Side-chain replacements in a minibinder against a bacterial CSD domain-containing protein

A loop tyrosine, followed in sequence by an isoleucine and a lysine, marked the site examined on the target, a bacterial cold-shock domain (CSD)-containing protein. A second, lysine-rich loop supplied most of the remaining surface, and a helical minibinder of 84 residues lay across both. Every statement about binding here came from a prediction of the interface, with structures and outcomes alike computed rather than measured.

Target sequence: MQKGIIKKIDYIKGFGFILTEDEDEVFFNFRDVHPKFKNKVFKEGETVGFDLKREMKGDRAINLRQV

Starting binder sequence: NNGGTIAERAEEEREDAKQMVIIMKKMADNIRQSKDPSSLIRDAEKFFKDVREIVAEMVDPELRKEMQRITDEGEKELERIINQ

Backbone model:
Amino acid sequence: MQKGIIKKIDYIKGFGFILTEDEDEVFFNFRDVHPKFKNKVFKEGETVGFDLKREMKGDRAINLRQV
Amino acid sequence: NNGGTIAERAEEEREDAKQMVIIMKKMADNIRQSKDPSSLIRDAEKFFKDVREIVAEMVDPELRKEMQRITDEGEKELERIINQ
């Protein structure tokens, strides 16, 4: 698990970006929020936990969780 | 691709409208359940402002009117929760 800060979130389109501890920006989609937290509304500036998933378009954050 | 037809834009707006309603309900639930909802309330107020701006620009006038009504009802619900 890594930690990062949500820098941007689009509630309507259902995606966002996390600034990681390494100062990289990583994309996430709301469908990739950890199922335990599916009803949580995440916000900009919030510290979150996540796992990195390597994809052809770039790395993506999955299993987003409250920390 | 925002260059689609009016019918394609209207269909996208209908999907966005469904997400707006879902998020409104989640925000209300999160605020009801929080011991200290102050930041959640500020987030919800910003969200409703953003929704109103998007709804005002919808190309389907019937969807626009319906979403204006739904947004008004959502804000009233939020006010009831805050003032409990």

The binder's first two helices faced target Tyr11, Ile12 and Lys13 in one loop and target Lys38 to Lys43 in the other. Each candidate was made from, and compared with, the best design up to that point, called the template.

The first candidate changed binder valine 51 to isoleucine in helix 2, where the valine grazed target Ile12. Modelling suggested poorer binding, and the template was kept. The variant could not be placed reliably on the target, so the contacts did not explain the cost of one added carbon.

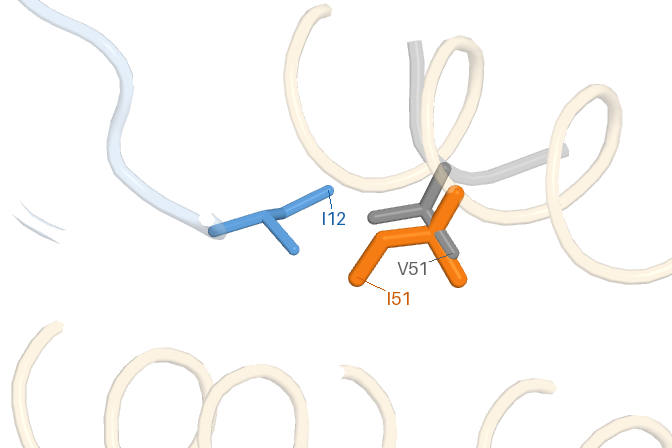
Valine 51 to isoleucine near target Ile12, with the old side chain in gray, the new one in orange and the target in blue. These views use one predicted model apiece and draw its polar contacts as dashes; a bond that most other predictions lack is treated as absent in the text.

In helix 1, glutamate 12 to arginine reversed a charge at the edge of contact with target Lys13. The predicted effect on affinity was strongly detrimental. No dependable bound arrangement emerged, although repulsion between arginine and lysine was a plausible cause.

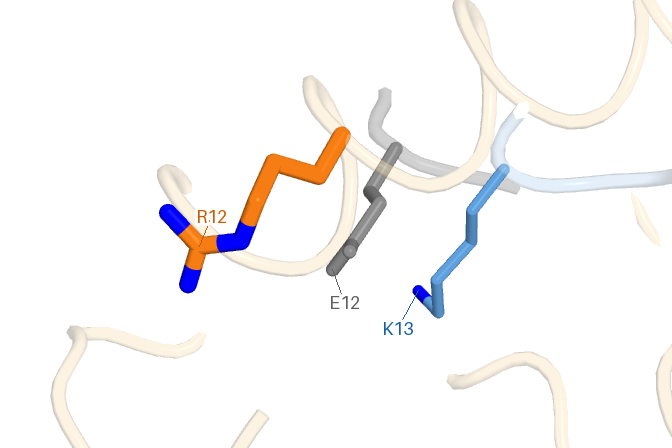
Glutamate 12 to arginine, with target Lys13.

Asparagine 30 to leucine in helix 1 was paired with isoleucine 54 to tryptophan in helix 2. The asparagine had hydrogen-bonded to the backbone of target Asn39 and Val41, and the isoleucine had brushed target Ile12. Modelled engagement of the target waned sharply, and the binder's position became uncertain. A leucine side chain cannot form hydrogen bonds and tryptophan may have been too bulky, but their effects could not be separated.

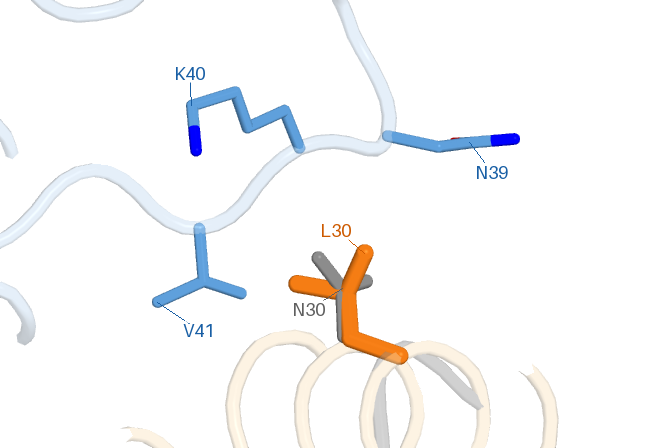
Asparagine 30 to leucine, overlaid on the template's pose, with target Asn39, Lys40 and Val41.

Methionine 20 to tyrosine altered a helix 1 residue that rested against target Ile12. This variant was predicted to bind far less tightly than the template. It gave no trustworthy complex, perhaps because a rigid ring with a polar tip could not follow the isoleucine's surface as flexible methionine did.

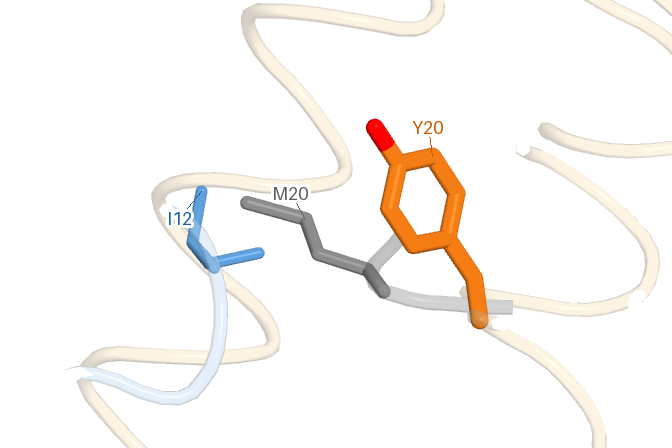
Methionine 20 to tyrosine, with target Ile12.

Isoleucine 23 to methionine, one turn further along helix 1, replaced a side chain lying against target Tyr11. The change was computed to stabilize binding, and the candidate became the template. Met23 kept the tyrosine contact and also reached target Val41, probably because its unbranched chain extended further. Elsewhere, binder Lys26 gained packing against target Asn39 and binder Leu40 against target Val41, while binder Met27 lost its contact with that valine.

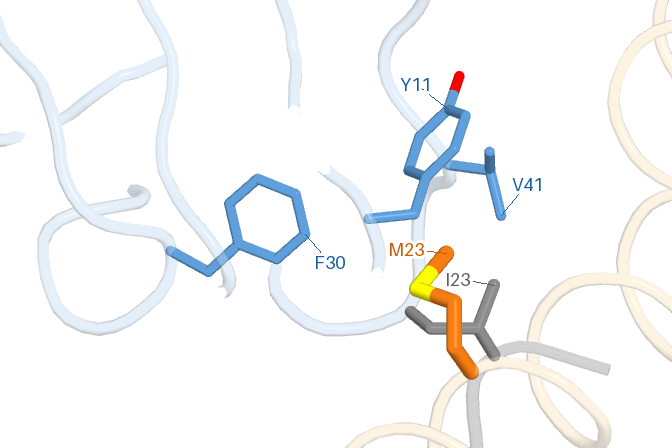
Isoleucine 23 to methionine, with target Tyr11, Phe30 and Val41.

Methionine 27 to alanine shortened a helix 1 side chain that still met target Tyr11. With this replacement, contact with the target was expected to weaken greatly. No reliable placement was obtained, and a lone methyl group presumably left the tyrosine poorly covered.

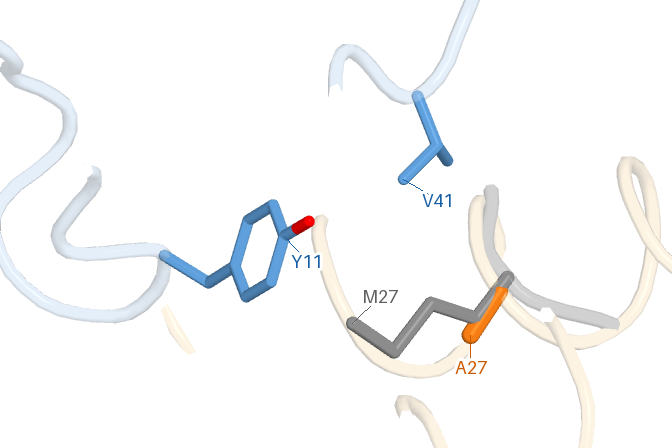
Methionine 27 to alanine, overlaid on the template's pose, with target Tyr11 and Val41.

Glutamate 12 to lysine revisited a helix 1 residue that, in the current template, formed a salt bridge with target Lys13. The calculation suggested much poorer binding and left the bound geometry unresolved. Since arginine had behaved similarly, the likely cause was the exchange of an attractive charge for a repulsive one.

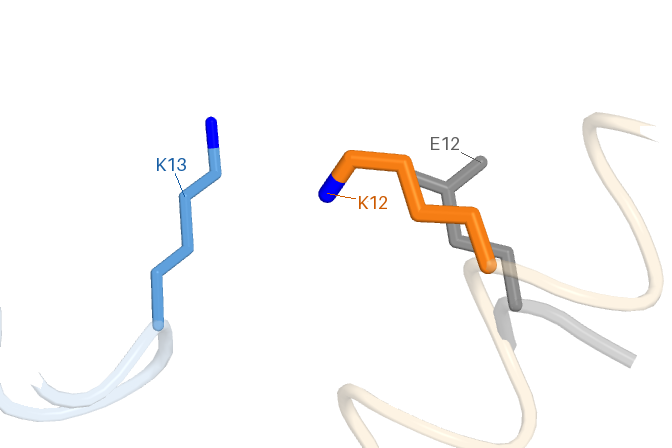
Glutamate 12 to lysine, with target Lys13.

Methionine 27 to phenylalanine put an aromatic ring where the methionine had leaned on target Tyr11. The predicted effect on affinity was strongly beneficial, and the replacement was carried forward with Met23. Phe27 packed against both Tyr11 and Val41 of the target. Its broad, nonpolar ring appeared well suited to spanning the two loops.

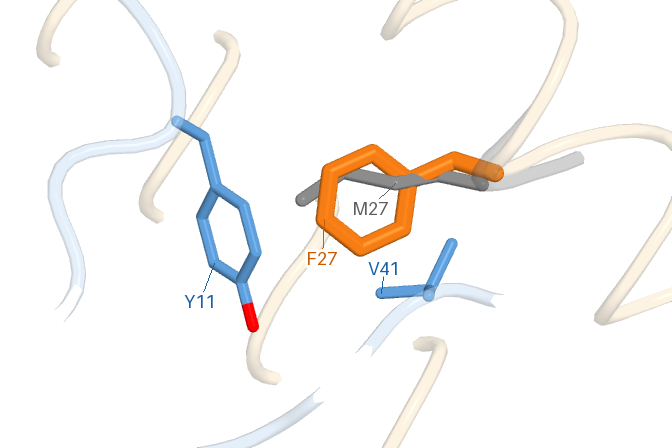
Methionine 27 to phenylalanine, with target Tyr11 and Val41.

Serine 39 to glutamate and aspartate 50 to isoleucine were combined in helix 2, where the original residues lightly touched target Lys43 and Ile12, respectively. Modelled engagement persisted essentially unchanged, and the template was retained. Both new side chains remained in only marginal contact with the same partners, which probably explained the lack of effect.

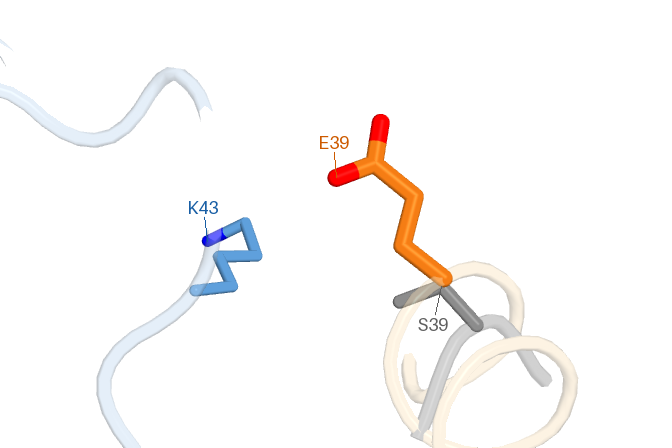
Serine 39 to glutamate, with target Lys43.

Phenylalanine 27 to valine exchanged the ring that met target Tyr11 and Val41 for a small, branched side chain. The variant was predicted to bind far less tightly than the template and had no well-defined position on the target. Together with the alanine, methionine and phenylalanine results, this implied that position 27 needed reach and surface area as well as hydrophobicity.

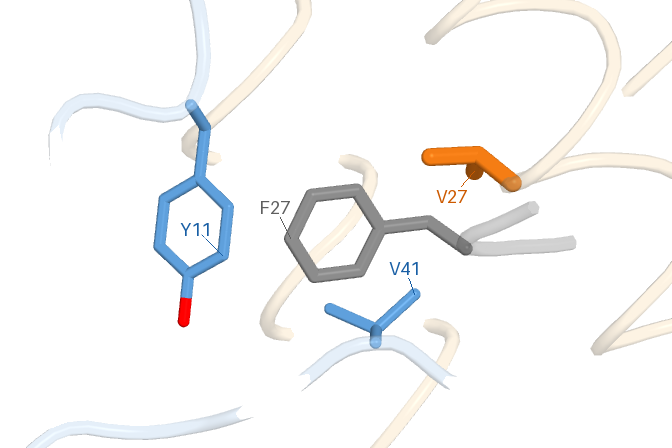
Phenylalanine 27 to valine, with target Tyr11 and Val41.

Glutamate 15 to tryptophan accompanied methionine 23 to valine in helix 1. The glutamate had no lasting target contact, whereas the methionine by now touched target Tyr11, Phe30 and Val41. The pair was computed to be strongly destabilizing for binding. Val23 retained only Tyr11, and Trp15 found no regular partner. Lost reach at position 23 was the likelier cause, consistent with methionine's earlier advantage over isoleucine, but a contribution from tryptophan could not be excluded.

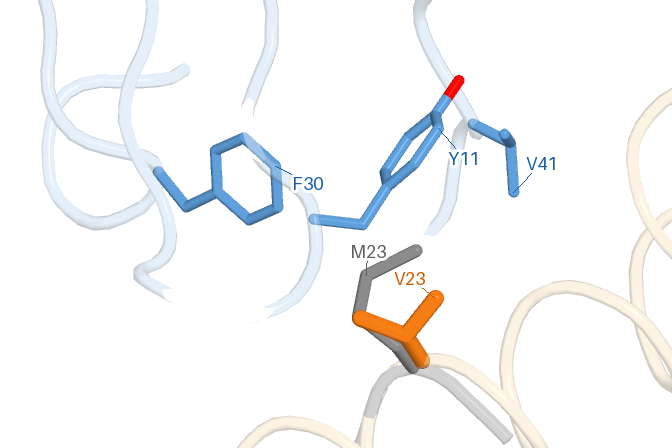
Methionine 23 to valine, with target Tyr11, Phe30 and Val41.

Asparagine 30 to serine changed the helix 1 residue that hydrogen-bonded to the backbone of target Asn39 and Val41 and lay against Lys40 and Val41. With serine in place, contact with the target was expected to weaken. Ser30 only skimmed Asn39 and Val41. Although polar, it seemed too short to replace an amide that can both donate and accept hydrogen bonds at the loop's backbone.

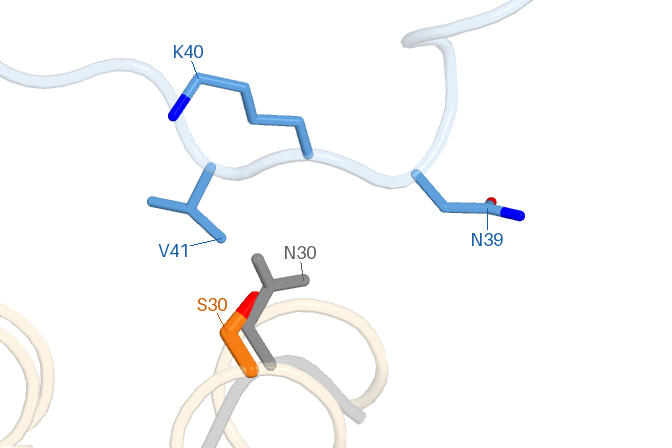
Asparagine 30 to serine, with target Asn39, Lys40 and Val41.

Glutamate 15 to aspartate shortened a helix 1 side chain with no persistent partner on the target. Modelling suggested about the same binding, and the replacement was not adopted. Asp15 likewise made no sustained contact, so this charge-preserving change probably had little to disturb.

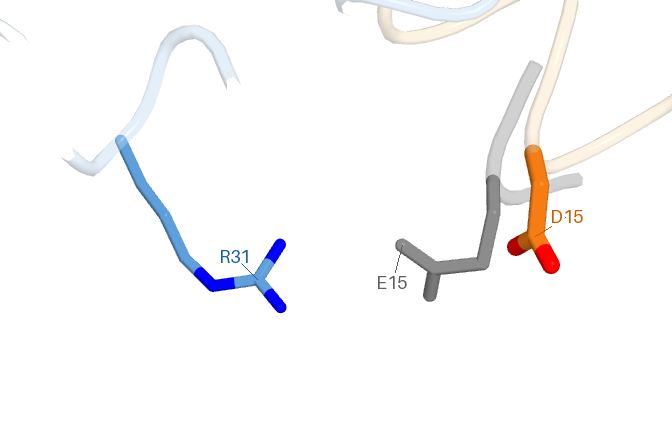
Glutamate 15 to aspartate, with target Arg31.

Serine 39 to glutamate was next combined with aspartate 43 to methionine in helix 2. The serine had just reached target Lys43, and the aspartate had formed a salt bridge with it. The predicted effect on affinity was beneficial, and both replacements entered the template. Binder Glu39 took over the salt bridge, both it and binder Met43 packed against the lysine, and binder Asp29 gained a hydrogen bond to target Asn39. The pair may have suited both the charged tip and the hydrocarbon stem of the lysine. Glu39 had brought no gain alongside Ile50, but neither of the present replacements was tested alone.

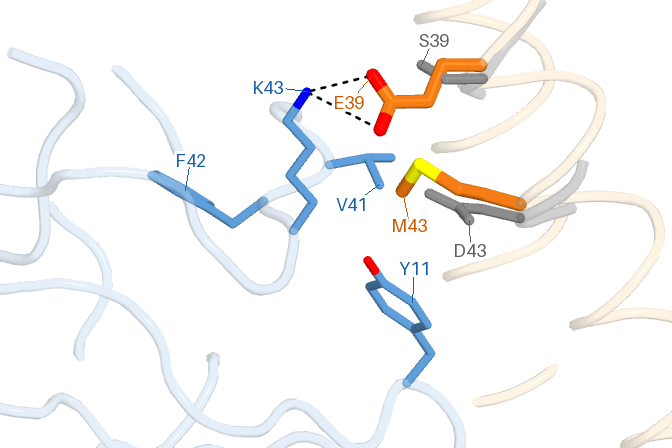
Aspartate 43 to methionine and serine 39 to glutamate, with target Tyr11, Val41, Phe42 and Lys43.

Asparagine 30 to serine was paired with lysine 65 to arginine in helix 3. The asparagine still held target Asn39 to Val41 through backbone hydrogen bonds and packing, while the lysine had no consistent target contact. Modelled engagement waned. Ser30 made only glancing contact with Asn39 and Val41, Arg65 acquired no steady partner, and binder Asp29 lost its hydrogen bond to Asn39. Because serine alone had already been unfavorable, it probably accounted for the decline.

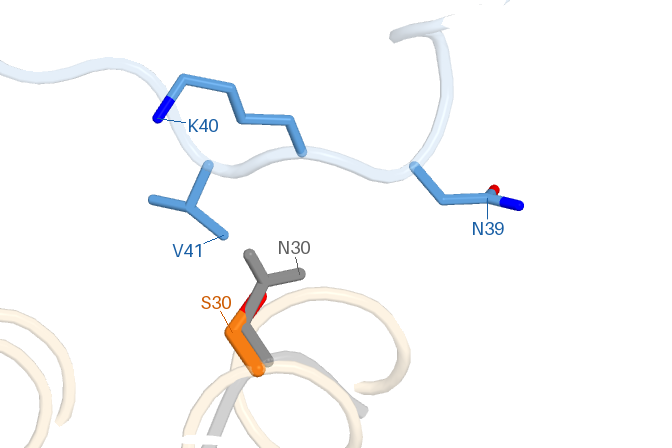
Asparagine 30 to serine, with target Asn39, Lys40 and Val41.

Lysine 26 to arginine altered a helix 1 residue that hydrogen-bonded to the backbone of target Lys38 and rested on Asn39. The variant was predicted to bind about as tightly as the template, which was kept. Arg26 preserved both interactions and added packing against target Val41. Either long, basic side chain apparently served, and the extra contact brought no evident advantage.

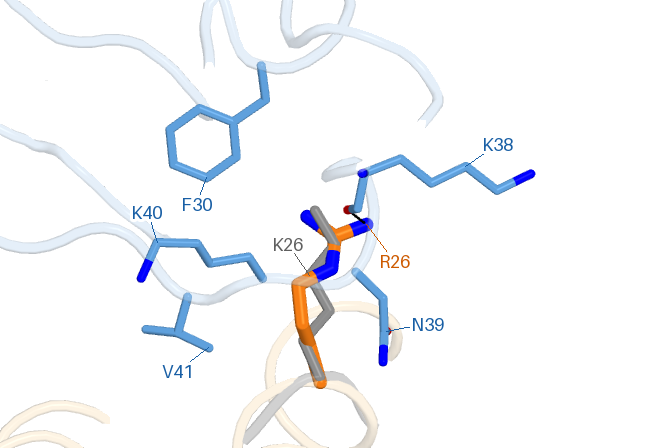
Lysine 26 to arginine, with target Phe30, Lys38, Asn39, Lys40 and Val41.

Glutamate 39 to aspartate shortened the helix 2 residue that lay along target Lys43 and paired with its charge. The change was computed to be roughly neutral for binding and was not carried forward. Asp39 lost the packing but kept the salt bridge, suggesting that charge mattered more than length in this template.

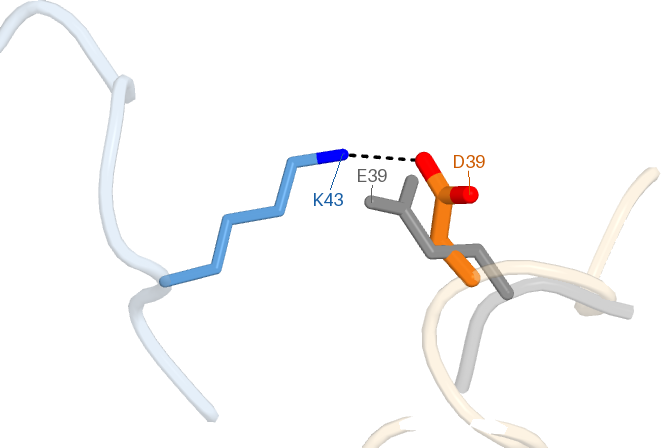
Glutamate 39 to aspartate, with target Lys43.

The best design in the series combined isoleucine 23 to methionine, methionine 27 to phenylalanine, serine 39 to glutamate and aspartate 43 to methionine. Its predicted binding ranked far above that of the starting design, and its interface was modelled with confidence.

Final binder sequence: NNGGTIAERAEEEREDAKQMVIMMKKFADNIRQSKDPSELIRMAEKFFKDVREIVAEMVDPELRKEMQRITDEGEKELERIINQ

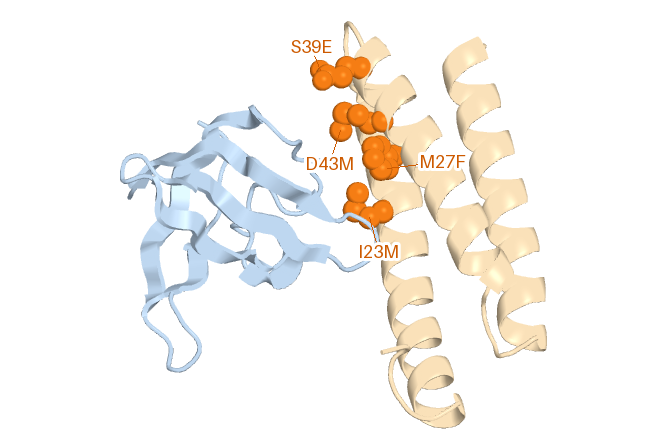
The whole final complex, with the target in pale blue, the binder in pale orange and the side chains that differ from the start as orange spheres.

Overall, the predictions favored a nonpolar center on helix 1 that joined the target's two loops. This meant a long, flexible methionine at binder position 23 against target Tyr11, Phe30 and Val41, and an aromatic phenylalanine at position 27 against Tyr11 and Val41. Around them, binder Met20, Phe47, Val51 and Ile54 covered target Ile12, Phe47 also met Tyr11, and binder Leu40 met Val41.

At the polar margins, the models favored asparagine at binder position 30 for the backbone of target Asn39 and Val41, and either lysine or arginine at 26 for the backbone of Lys38. Binder Gln19 and Asp29 added hydrogen bonds to the backbone of target Tyr11 and to Asn39, respectively. The preferred design kept acids at positions 12 and 16 near target Lys13, and met target Lys43 with either acid at 39 together with methionine at 43. The predictions argued against a positive charge at binder position 12, tyrosine at 20, shorter branched residues at 23, small residues at 27, serine at 30 and isoleucine at 51.